A nanobody against 30S ribosomal protein S9

The target, 30S ribosomal protein S9 from the Parcubacteria group: MVKLFKADKPSFDDWSANKKRISEYFPVSKLQNIITAPLDKTSLRDKFKAEIISKGGGKNGQAEAIRLAISRALVKFDGGLKKILKSHGYLTRDARKVERKKPGLKKARRAPQWQKR

The starting nanobody (VHH): QVQLQESGGGLVQAGGSLRLSCAVSGITVSTYTMYWYRQAPGKQRELVAIILRAGSTSYADSAKGRFTISRDNTKNTVYLQMDNLKPEDTAVYYCNADNEYNDYWGQGTQVTVSS

Computed backbone of the complex, before any changes:
Amino acid sequence: MVKLFKADKPSFDDWSANKKRISEYFPVSKLQNIITAPLDKTSLRDKFKAEIISKGGGKNGQAEAIRLAISRALVKFDGGLKKILKSHGYLTRDARKVERKKPGLKKARRAPQWQKR
Amino acid sequence: QVQLQESGGGLVQAGGSLRLSCAVSGITVSTYTMYWYRQAPGKQRELVAIILRAGSTSYADSAKGRFTISRDNTKNTVYLQMDNLKPEDTAVYYCNADNEYNDYWGQGTQVTVSS
């Protein structure tokens, strides 16, 4: 769950995840960059802050889910942002995004591995 | 028929100012998110400024403090005021109108900043 709030030049320290500062909950900068990417690519970083409640899965999966949720909230705020967010792959977890991350058709080699019960 | 026509580009010395205009017909600018992009030779097109439907504005880091996007709904026109221009600002500048359904681009206007 992500709530975006309009704010005037908020710092990243104004963001929260599970009632902690975002830097405490996601201390790895790579994950922080994943989370803020929708605002970075739309140049809206200084116009919004986020309150995040994320449960389940690992920190990488949580960061990607938060990125999707922020992107959806931005589109709900202003539908004209849909195209730029979609072009970066931030509005979807679809097969096209998965295919781009898995070049070389690893799926065929995956099947023999999983048949060993 | 939707048209976005940029104007106001040209040659200017470093430290100077230009105002770009994007005159729009066929749509109402206030119902679209309006963008300025730029593309320098050999580089990827990059975002410069945004004005949202509700009127809030945002800027790329390279433009903050020097460029101002604005909108005149009675003239159906979007502007980019560019102050304190630098040689690095040399590019073709494009106006873009986008919503959930449609995406329109102008042909671009050249801005050249000499040192």
């Amino acid at each position: 769950m992500v709530k975006l709030f309009k704010a005037d030049k908020p710092s990243f320290d104004d963001w929260s995840a599970n009632k902690k500062r975002i830097s405490e909950y996601f201390p790895v900068s790579k994950l922080q960059n994943i989370i803020t990417a929708p605002l970075d690519k739309t140049s809206l970083r200084d116009k919004f802050k986020a309150e995040i409640i994320s449960k389940g899965g690992g920190k990488n999966g949580q960061a990607e889910a938060i990125r999707l949720a922020i992107s959806r909230a931005l589109v709900k705020f202003d539908g004209g942002l849909k195209k730029i967010l979609k072009s970066h792959g931030y509005l979807t977890r679809d097969a096209r995004k998965v295919e781009r991350k898995k070049p070389g058709l690893k799926k065929a080699r995956r099947a023999p591995q999983w048949q060993k019960r | 028929q939707v048209q976005l026509q940029e104007s106001g580009g040209g040659l200017v010395q470093a430290g100077g100012s230009l105002r770009l205009s994007c005159a729009v017909s066929g749509i109402t600018v206030s119902t679209y998110t309006m963008y300025w992009y730029r593309q320098a030779p050999g580089k990827q097109r990059e975002l410069v400024a945004i004005i949202l439907r509700a009127g809030s504005t945002s800027y790329a880091d390279s433009a903050k403090g020097r460029f101002t996007i604005s909108r005149d709904n009675t003239k159906n026109t979007v502007y980019l005021q560019m102050d304190n221009l630098k040689p690095e600002d040399t590019a073709v500048y494009y106006c873009n109108a986008d919503n959930e359904y449609n995406d329109y681009w102008g042909q671009g206007t050249q801005v050249t900043v000499s040192s």

The site comprised two target segments, K41 to F48, largely loop, and F77 to I84, largely helix, together with the strand residue K6. At the start, the binder's framework and CDR2 met the first segment, and all three CDRs met the second. Numbering is sequential along each chain and follows no antibody scheme.

Structures and outcomes alike were computed rather than measured, each effect coming from a comparison of predicted interfaces. Every candidate was made by mutating the reference, the best binder so far, which was initially the starting design.

(1) S58G removed a CDR2 side chain that lay against target S43 and L44 and hydrogen-bonded to the S43 backbone. Applied to the reference, the mutation was predicted to favor binding strongly, and it was carried forward. The pose shifted: binder L52 reached target L44, binder Y59 formed a main-chain hydrogen bond with target S43, and binder I50 left target T42. The glycine itself hardly touched the target, so its likely contribution was room for CDR2 to settle against the target loop.

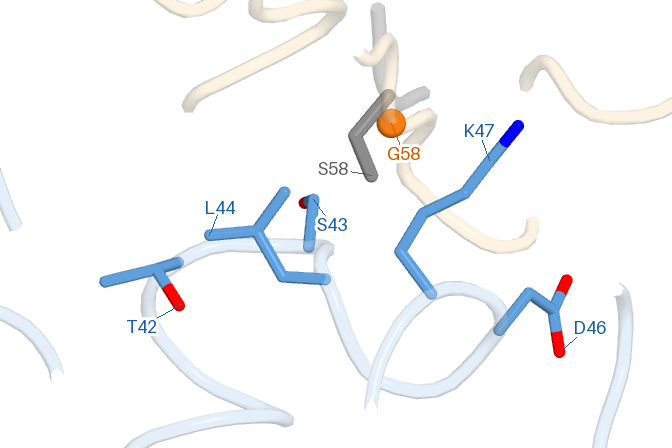
S58G beside target T42, S43, L44, D46 and K47, with the old side chain in gray, the new residue in orange and the target in blue. Throughout, dashed lines are the polar contacts of just the one model drawn; the description keeps to bonds found in a majority of the models.

(2) Y35L+L52Y changed a CDR1 tyrosine that touched target I84 and hydrogen-bonded to the G80 backbone, and a CDR2 leucine seated among target L44, F77, D78 and L81. Due to these mutations, the modelled interaction was severely undermined. No reliable pose emerged. Tyrosine may have been too large for the leucine's mostly nonpolar pocket, although the two effects could not be separated.

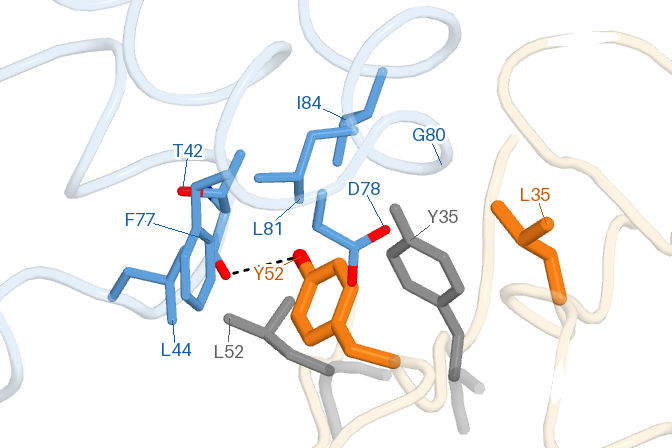
Y35L+L52Y with target T42, L44, F77, D78, G80, L81 and I84.

(3) Y35W enlarged the binder ring that bonded to the target G80 backbone and rested on I84. Predicted binding after the mutation was worse than that of the reference. Tryptophan contacted target L81 and I84, but the hydrogen bond was gone and the pose moved. The bulkier ring probably could not fit against the helix without displacing the binder.

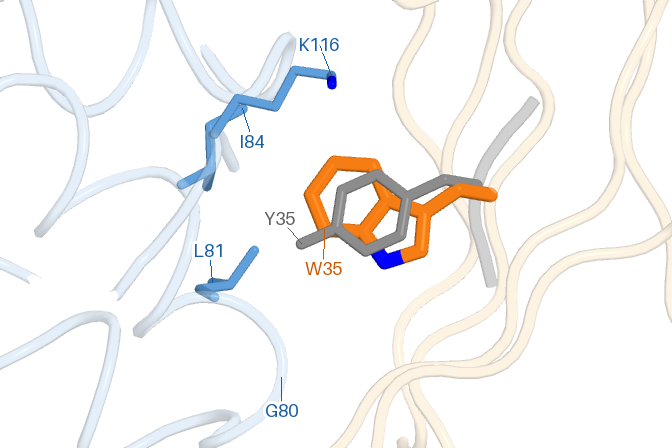
Y35W with target G80, L81, I84 and K116.

(4) N99D placed a charge on a CDR3 residue that only grazed target G79 and G80. Applied to the reference, it was computed to be binding-neutral and was not kept. The aspartate remained just as peripheral, although a shift in pose brought binder D98 against target G80. Position 99 seemed too loosely engaged to distinguish an amide from an acid.

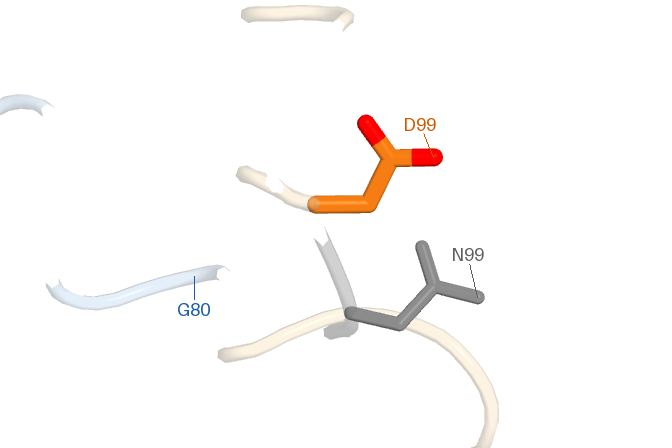
N99D beside target G80.

(5) S56D+D98A altered a CDR2 serine in marginal contact with target K6 and a CDR3 aspartate that skimmed target G80 and K83. Due to the pair, the predicted interaction was reinforced, and this candidate became the reference. The pose shifted, and binder D56 formed a salt bridge with target K6, while A98 only brushed target G80. The new charge pair was a plausible cause, but removing an acid with no firm partner could also have helped, and neither mutation was tested alone.

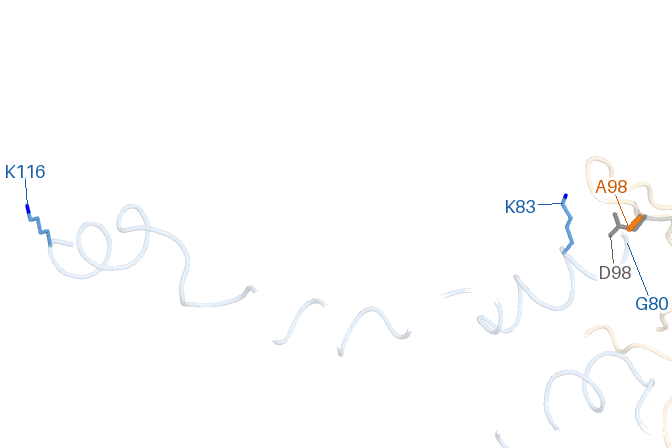
D98A with target G80, K83 and K116.

(6) L52R replaced the binder leucine that now nestled among target L44, F48, F77, D78 and L81. Binding after the mutation was predicted to be far worse than that of the reference. The binder could not be placed with confidence. Despite the nearby target D78, the pocket was mainly hydrophobic and presumably ill suited to a long, charged side chain.

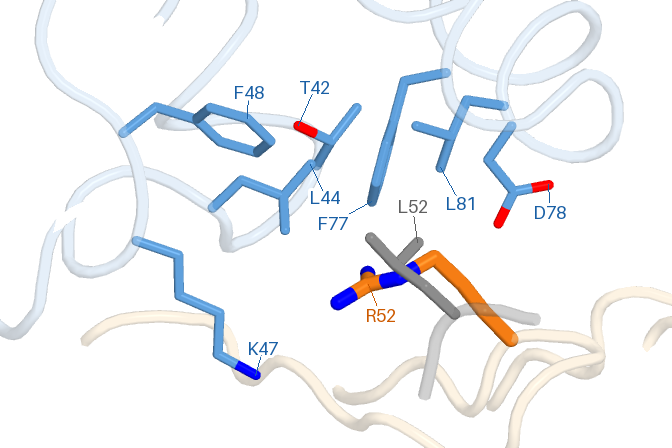
L52R with target L44, F48, F77, D78 and L81 among the surrounding residues.

(7) G58A+A98E enlarged two binder residues that lightly touched target S43 and G80, respectively. Applied to the reference, the pair strongly disfavored binding in the prediction. Binder A58 pressed on target S43 and L44, and E98 on target K83. Meanwhile binder Y35 lost target I84, binder L52 lost target L44, and binder Y59 lost its bond to target S43. The last two losses reversed the gains of candidate 1, suggesting that the added methyl group wedged CDR2 away, although E98 may have shared the cost.

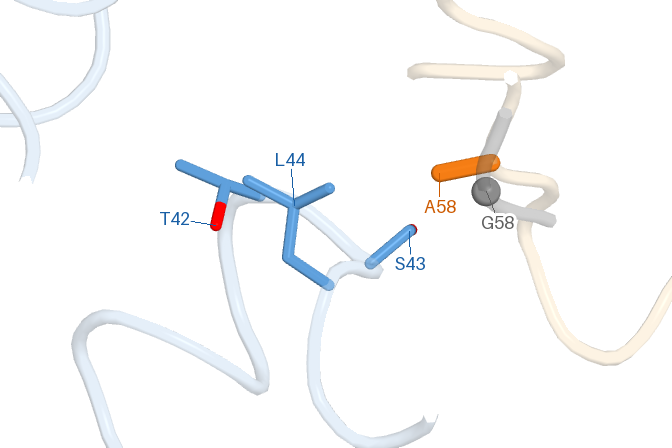
G58A beside target T42, S43 and L44.

(8) E100Q neutralized a CDR3 glutamate that rested on target G79. The modelled interaction was undisturbed by the mutation, and the reference stood. Glutamine kept the contact and added a main-chain hydrogen bond to the same glycine, with no evident benefit. The negative charge appeared dispensable, consistent with its lack of a salt-bridge partner.

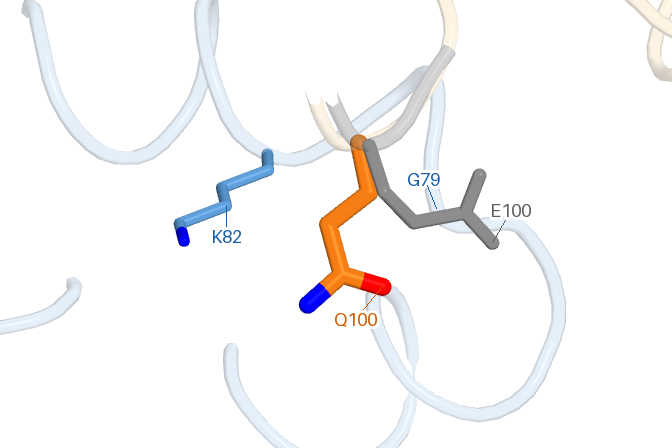
E100Q with target G79 and K82.

(9) D103Y exchanged a CDR3 aspartate that lay against target K83 and formed a salt bridge with it. Expected binding after the mutation was on par with that of the reference, which was retained. Tyrosine still contacted the lysine, without the charge pair. Exposed salt bridges often yield little net energy, and packing by the ring may have made up the difference.

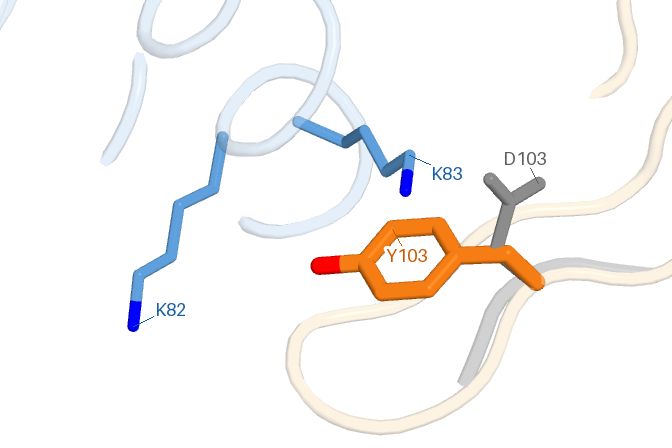
D103Y with target K82 and K83.

(10) E100A shortened the binder glutamate lying on target G79 to a methyl side chain. Applied to the reference, it was predicted to be binding-neutral and was not adopted. Like glutamine, alanine preserved the contact and made a main-chain hydrogen bond with target G79. Recognition here probably depended little on the outer atoms of the side chain.

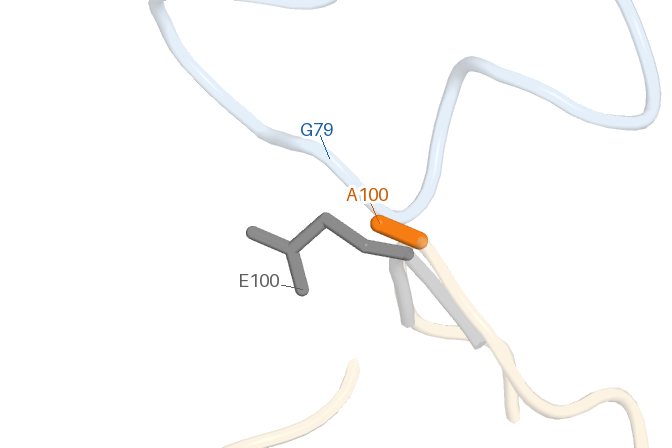
E100A beside target G79.

(11) L52W put an indole in place of the binder leucine enclosed by target L44, F48, F77, D78 and L81. Due to this mutation, the computed interaction was greatly weakened. There was no dependable pose to inspect. Taken with the arginine and tyrosine candidates, the result suggested that nonpolar character was not enough and that the pocket also limited size and shape.

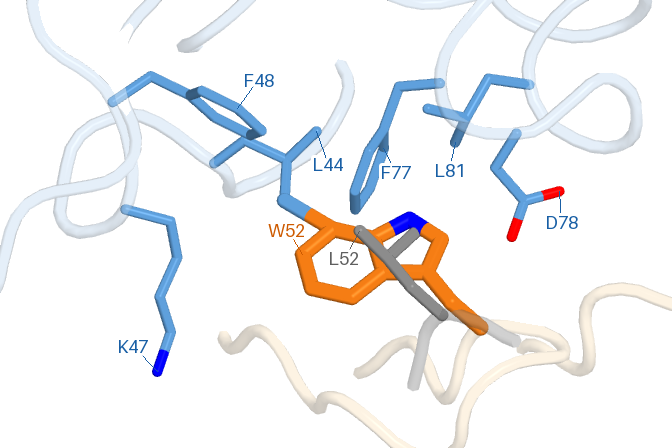
L52W with target L44, K47, F48, F77, D78 and L81.

(12) T33F+Y59L changed a CDR1 threonine that hydrogen-bonded to target D78 and touched G80, and a CDR2 tyrosine joined to target S43 backbone to backbone. Predicted binding after the mutations was far worse than that of the reference. The binder's placement was too uncertain to assign contacts. Leucine can make the same main-chain bond as tyrosine, so crowding and a lost hydrogen bond at position 33 were the likelier explanation, though an unproven one.

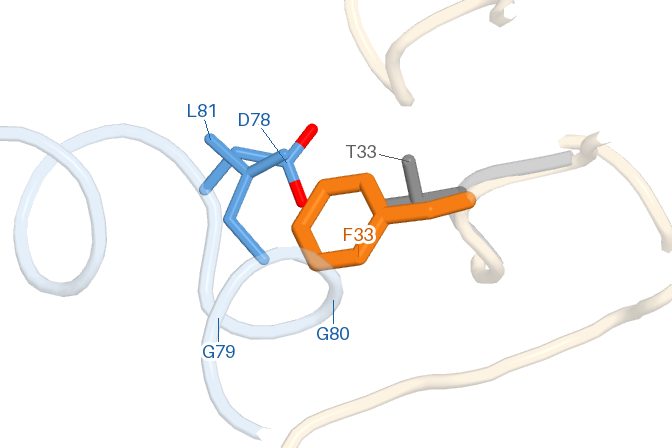
T33F laid onto the reference pose, with target D78, G79, G80 and L81.

(13) A98Y introduced a ring where the binder alanine scarcely reached target G80. Applied to the reference, it was predicted to disfavor binding. Tyrosine lay against target G80 and K83, and binder N96 gained a hydrogen bond to that lysine. These added contacts did not explain the decline.

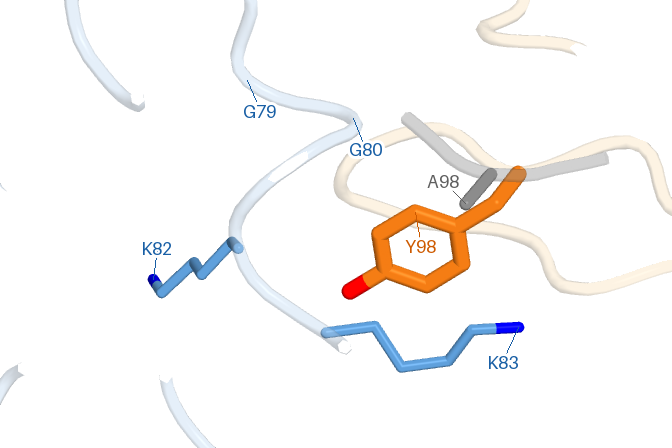
A98Y with target G79, G80, K82 and K83.

(14) T33R+G58H replaced the binder threonine that engaged target D78 and G80, and the glycine that skirted target S43. Due to the pair, the predicted interaction was badly undermined. No trustworthy pose was obtained. Both mutations put large side chains where small residues had approached the target, so either could have obstructed the fit, even though arginine might in principle have paired with target D78.

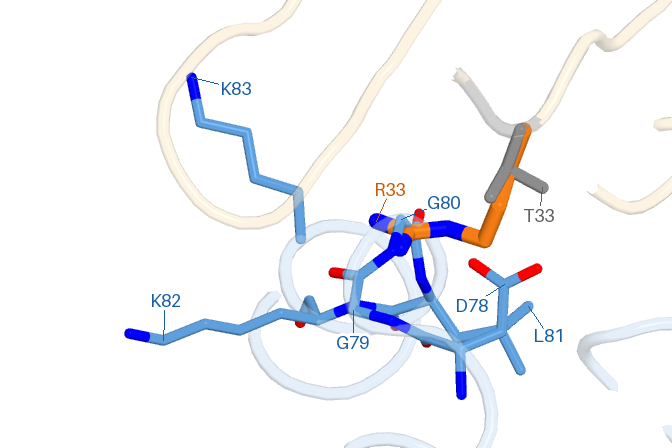
T33R laid onto the reference pose, with target residues D78 to K83.

(15) Y35F+Y59D altered two binder tyrosines, the first resting on target I84 and bonded to the G80 backbone, the second bonded through its main chain to target S43. Computed binding after the mutations was on par with that of the reference, and neither was kept. Binder F35 stayed on target I84, while D59 only grazed target S43. Both hydrogen bonds had disappeared, which suggested that neither was essential and that the ring at position 35 mattered more than its hydroxyl.

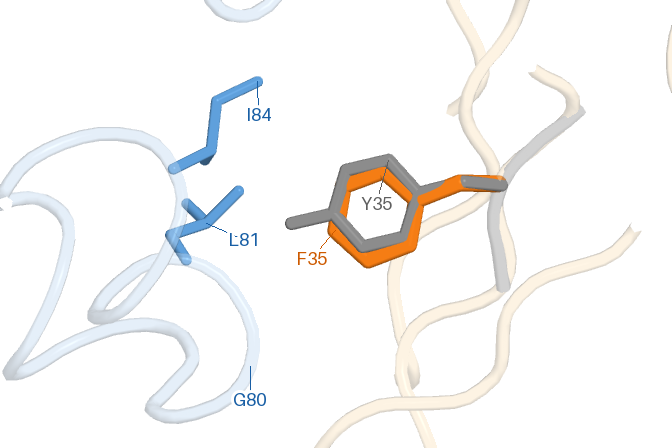
Y35F with target G80, L81 and I84.

(16) Y35N+G58A removed the binder ring that met target G80 and I84 and added a methyl group to the glycine near target S43. Applied to the reference, the pair was predicted to disfavor binding strongly. Binder N35 hardly reached target I84, and A58 pressed on target S43. Binder T57 gained a backbone hydrogen bond to target K47, but binder L52 and Y59 lost their respective contacts with target L44 and S43. The same losses in candidate 7 pointed to G58A, although the missing ring may have added to the penalty.

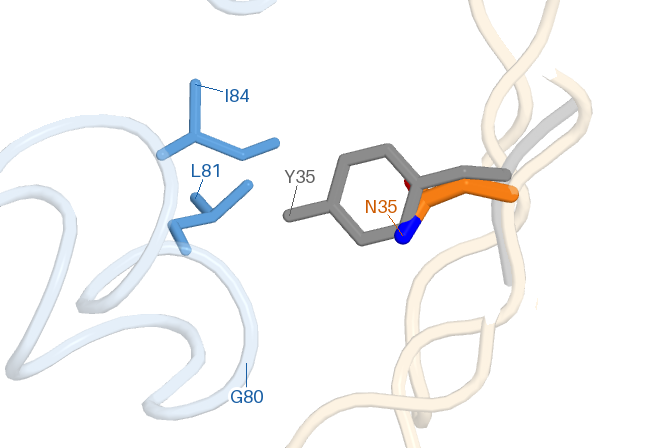
Y35N with target G80, L81 and I84.

(17) T57D made an acid of a CDR2 threonine that was by now in faint contact with target K47. The modelled interaction was undisturbed by the change, and the reference remained. The aspartate formed a salt bridge with that lysine. Its attraction may have been offset by the cost of drawing both charges partly out of water.

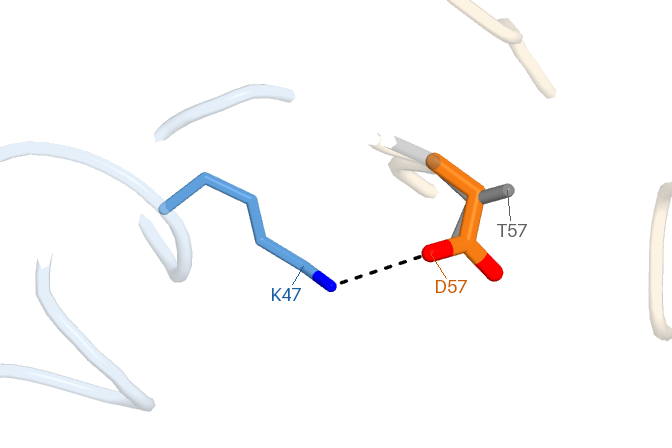
T57D beside target K47.

(18) Y35R substituted a flexible cation for the binder tyrosine that lay on target I84 and bonded to the G80 backbone. Binding after the mutation was predicted to be worse than that of the reference. Arginine made only glancing contact with either residue. Together with the tryptophan and phenylalanine candidates, this implied that the helix surface was best matched by a single aromatic ring.

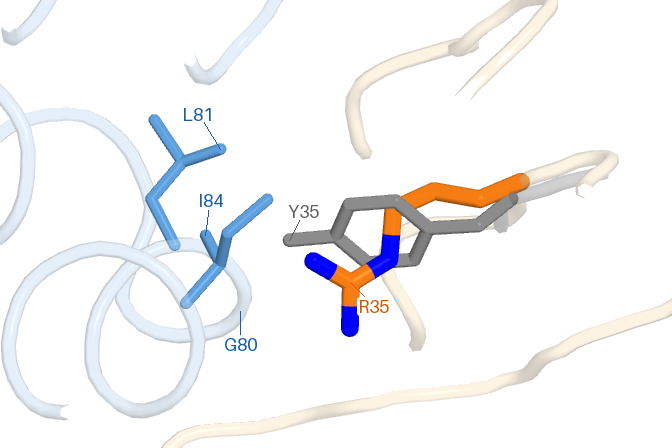
Y35R with target G80, L81 and I84.

The best design overall was candidate 5, which carried S56D+S58G+D98A. Its interface was modelled with confidence, and its predicted binding was far better than that of the starting nanobody.

Its sequence: QVQLQESGGGLVQAGGSLRLSCAVSGITVSTYTMYWYRQAPGKQRELVAIILRAGDTGYADSAKGRFTISRDNTKNTVYLQMDNLKPEDTAVYYCNAANEYNDYWGQGTQVTVSS

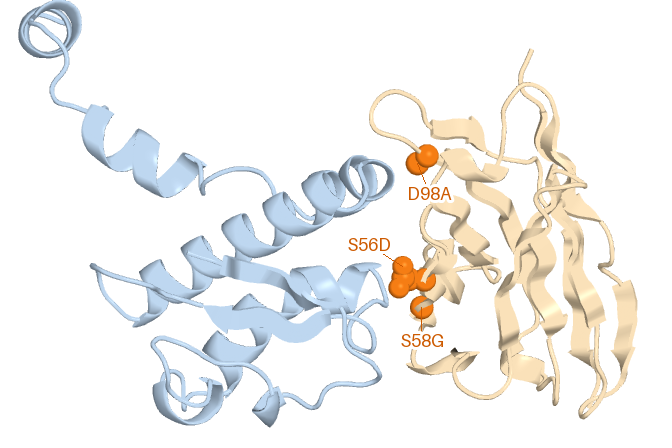
The final complex, with the target in pale blue, the binder in pale orange and the mutated residues of S56D+S58G+D98A as orange spheres.

For this target, the predictions favored a closely fitting CDR2 above all. Binder position 52 called for leucine in the pocket formed by target L44, F48, F77, D78 and L81, and position 58 for glycine opposite target S43. In CDR1, they favored tyrosine or phenylalanine at position 35 against target I84. A small hydrogen-bonding threonine at binder position 33, facing target D78, also appeared worth preserving, although it was changed only in double mutants. Aspartate at binder position 56, paired with target K6, and alanine at 98 were favored as a combination.

Around this core, binder R53, K64 and D103 formed salt bridges with target D78, D46 and K83, respectively, and binder L47 rested on target T42. Of these, only D103 was varied, and it tolerated the substitution tried, as did binder positions 57, 99 and 100. The predictions argued against bulky or charged replacements at binder position 52, a side chain at 58, tryptophan or arginine at 35, and tyrosine at 98. An extra contact at the edge of the site was no assurance of better predicted binding.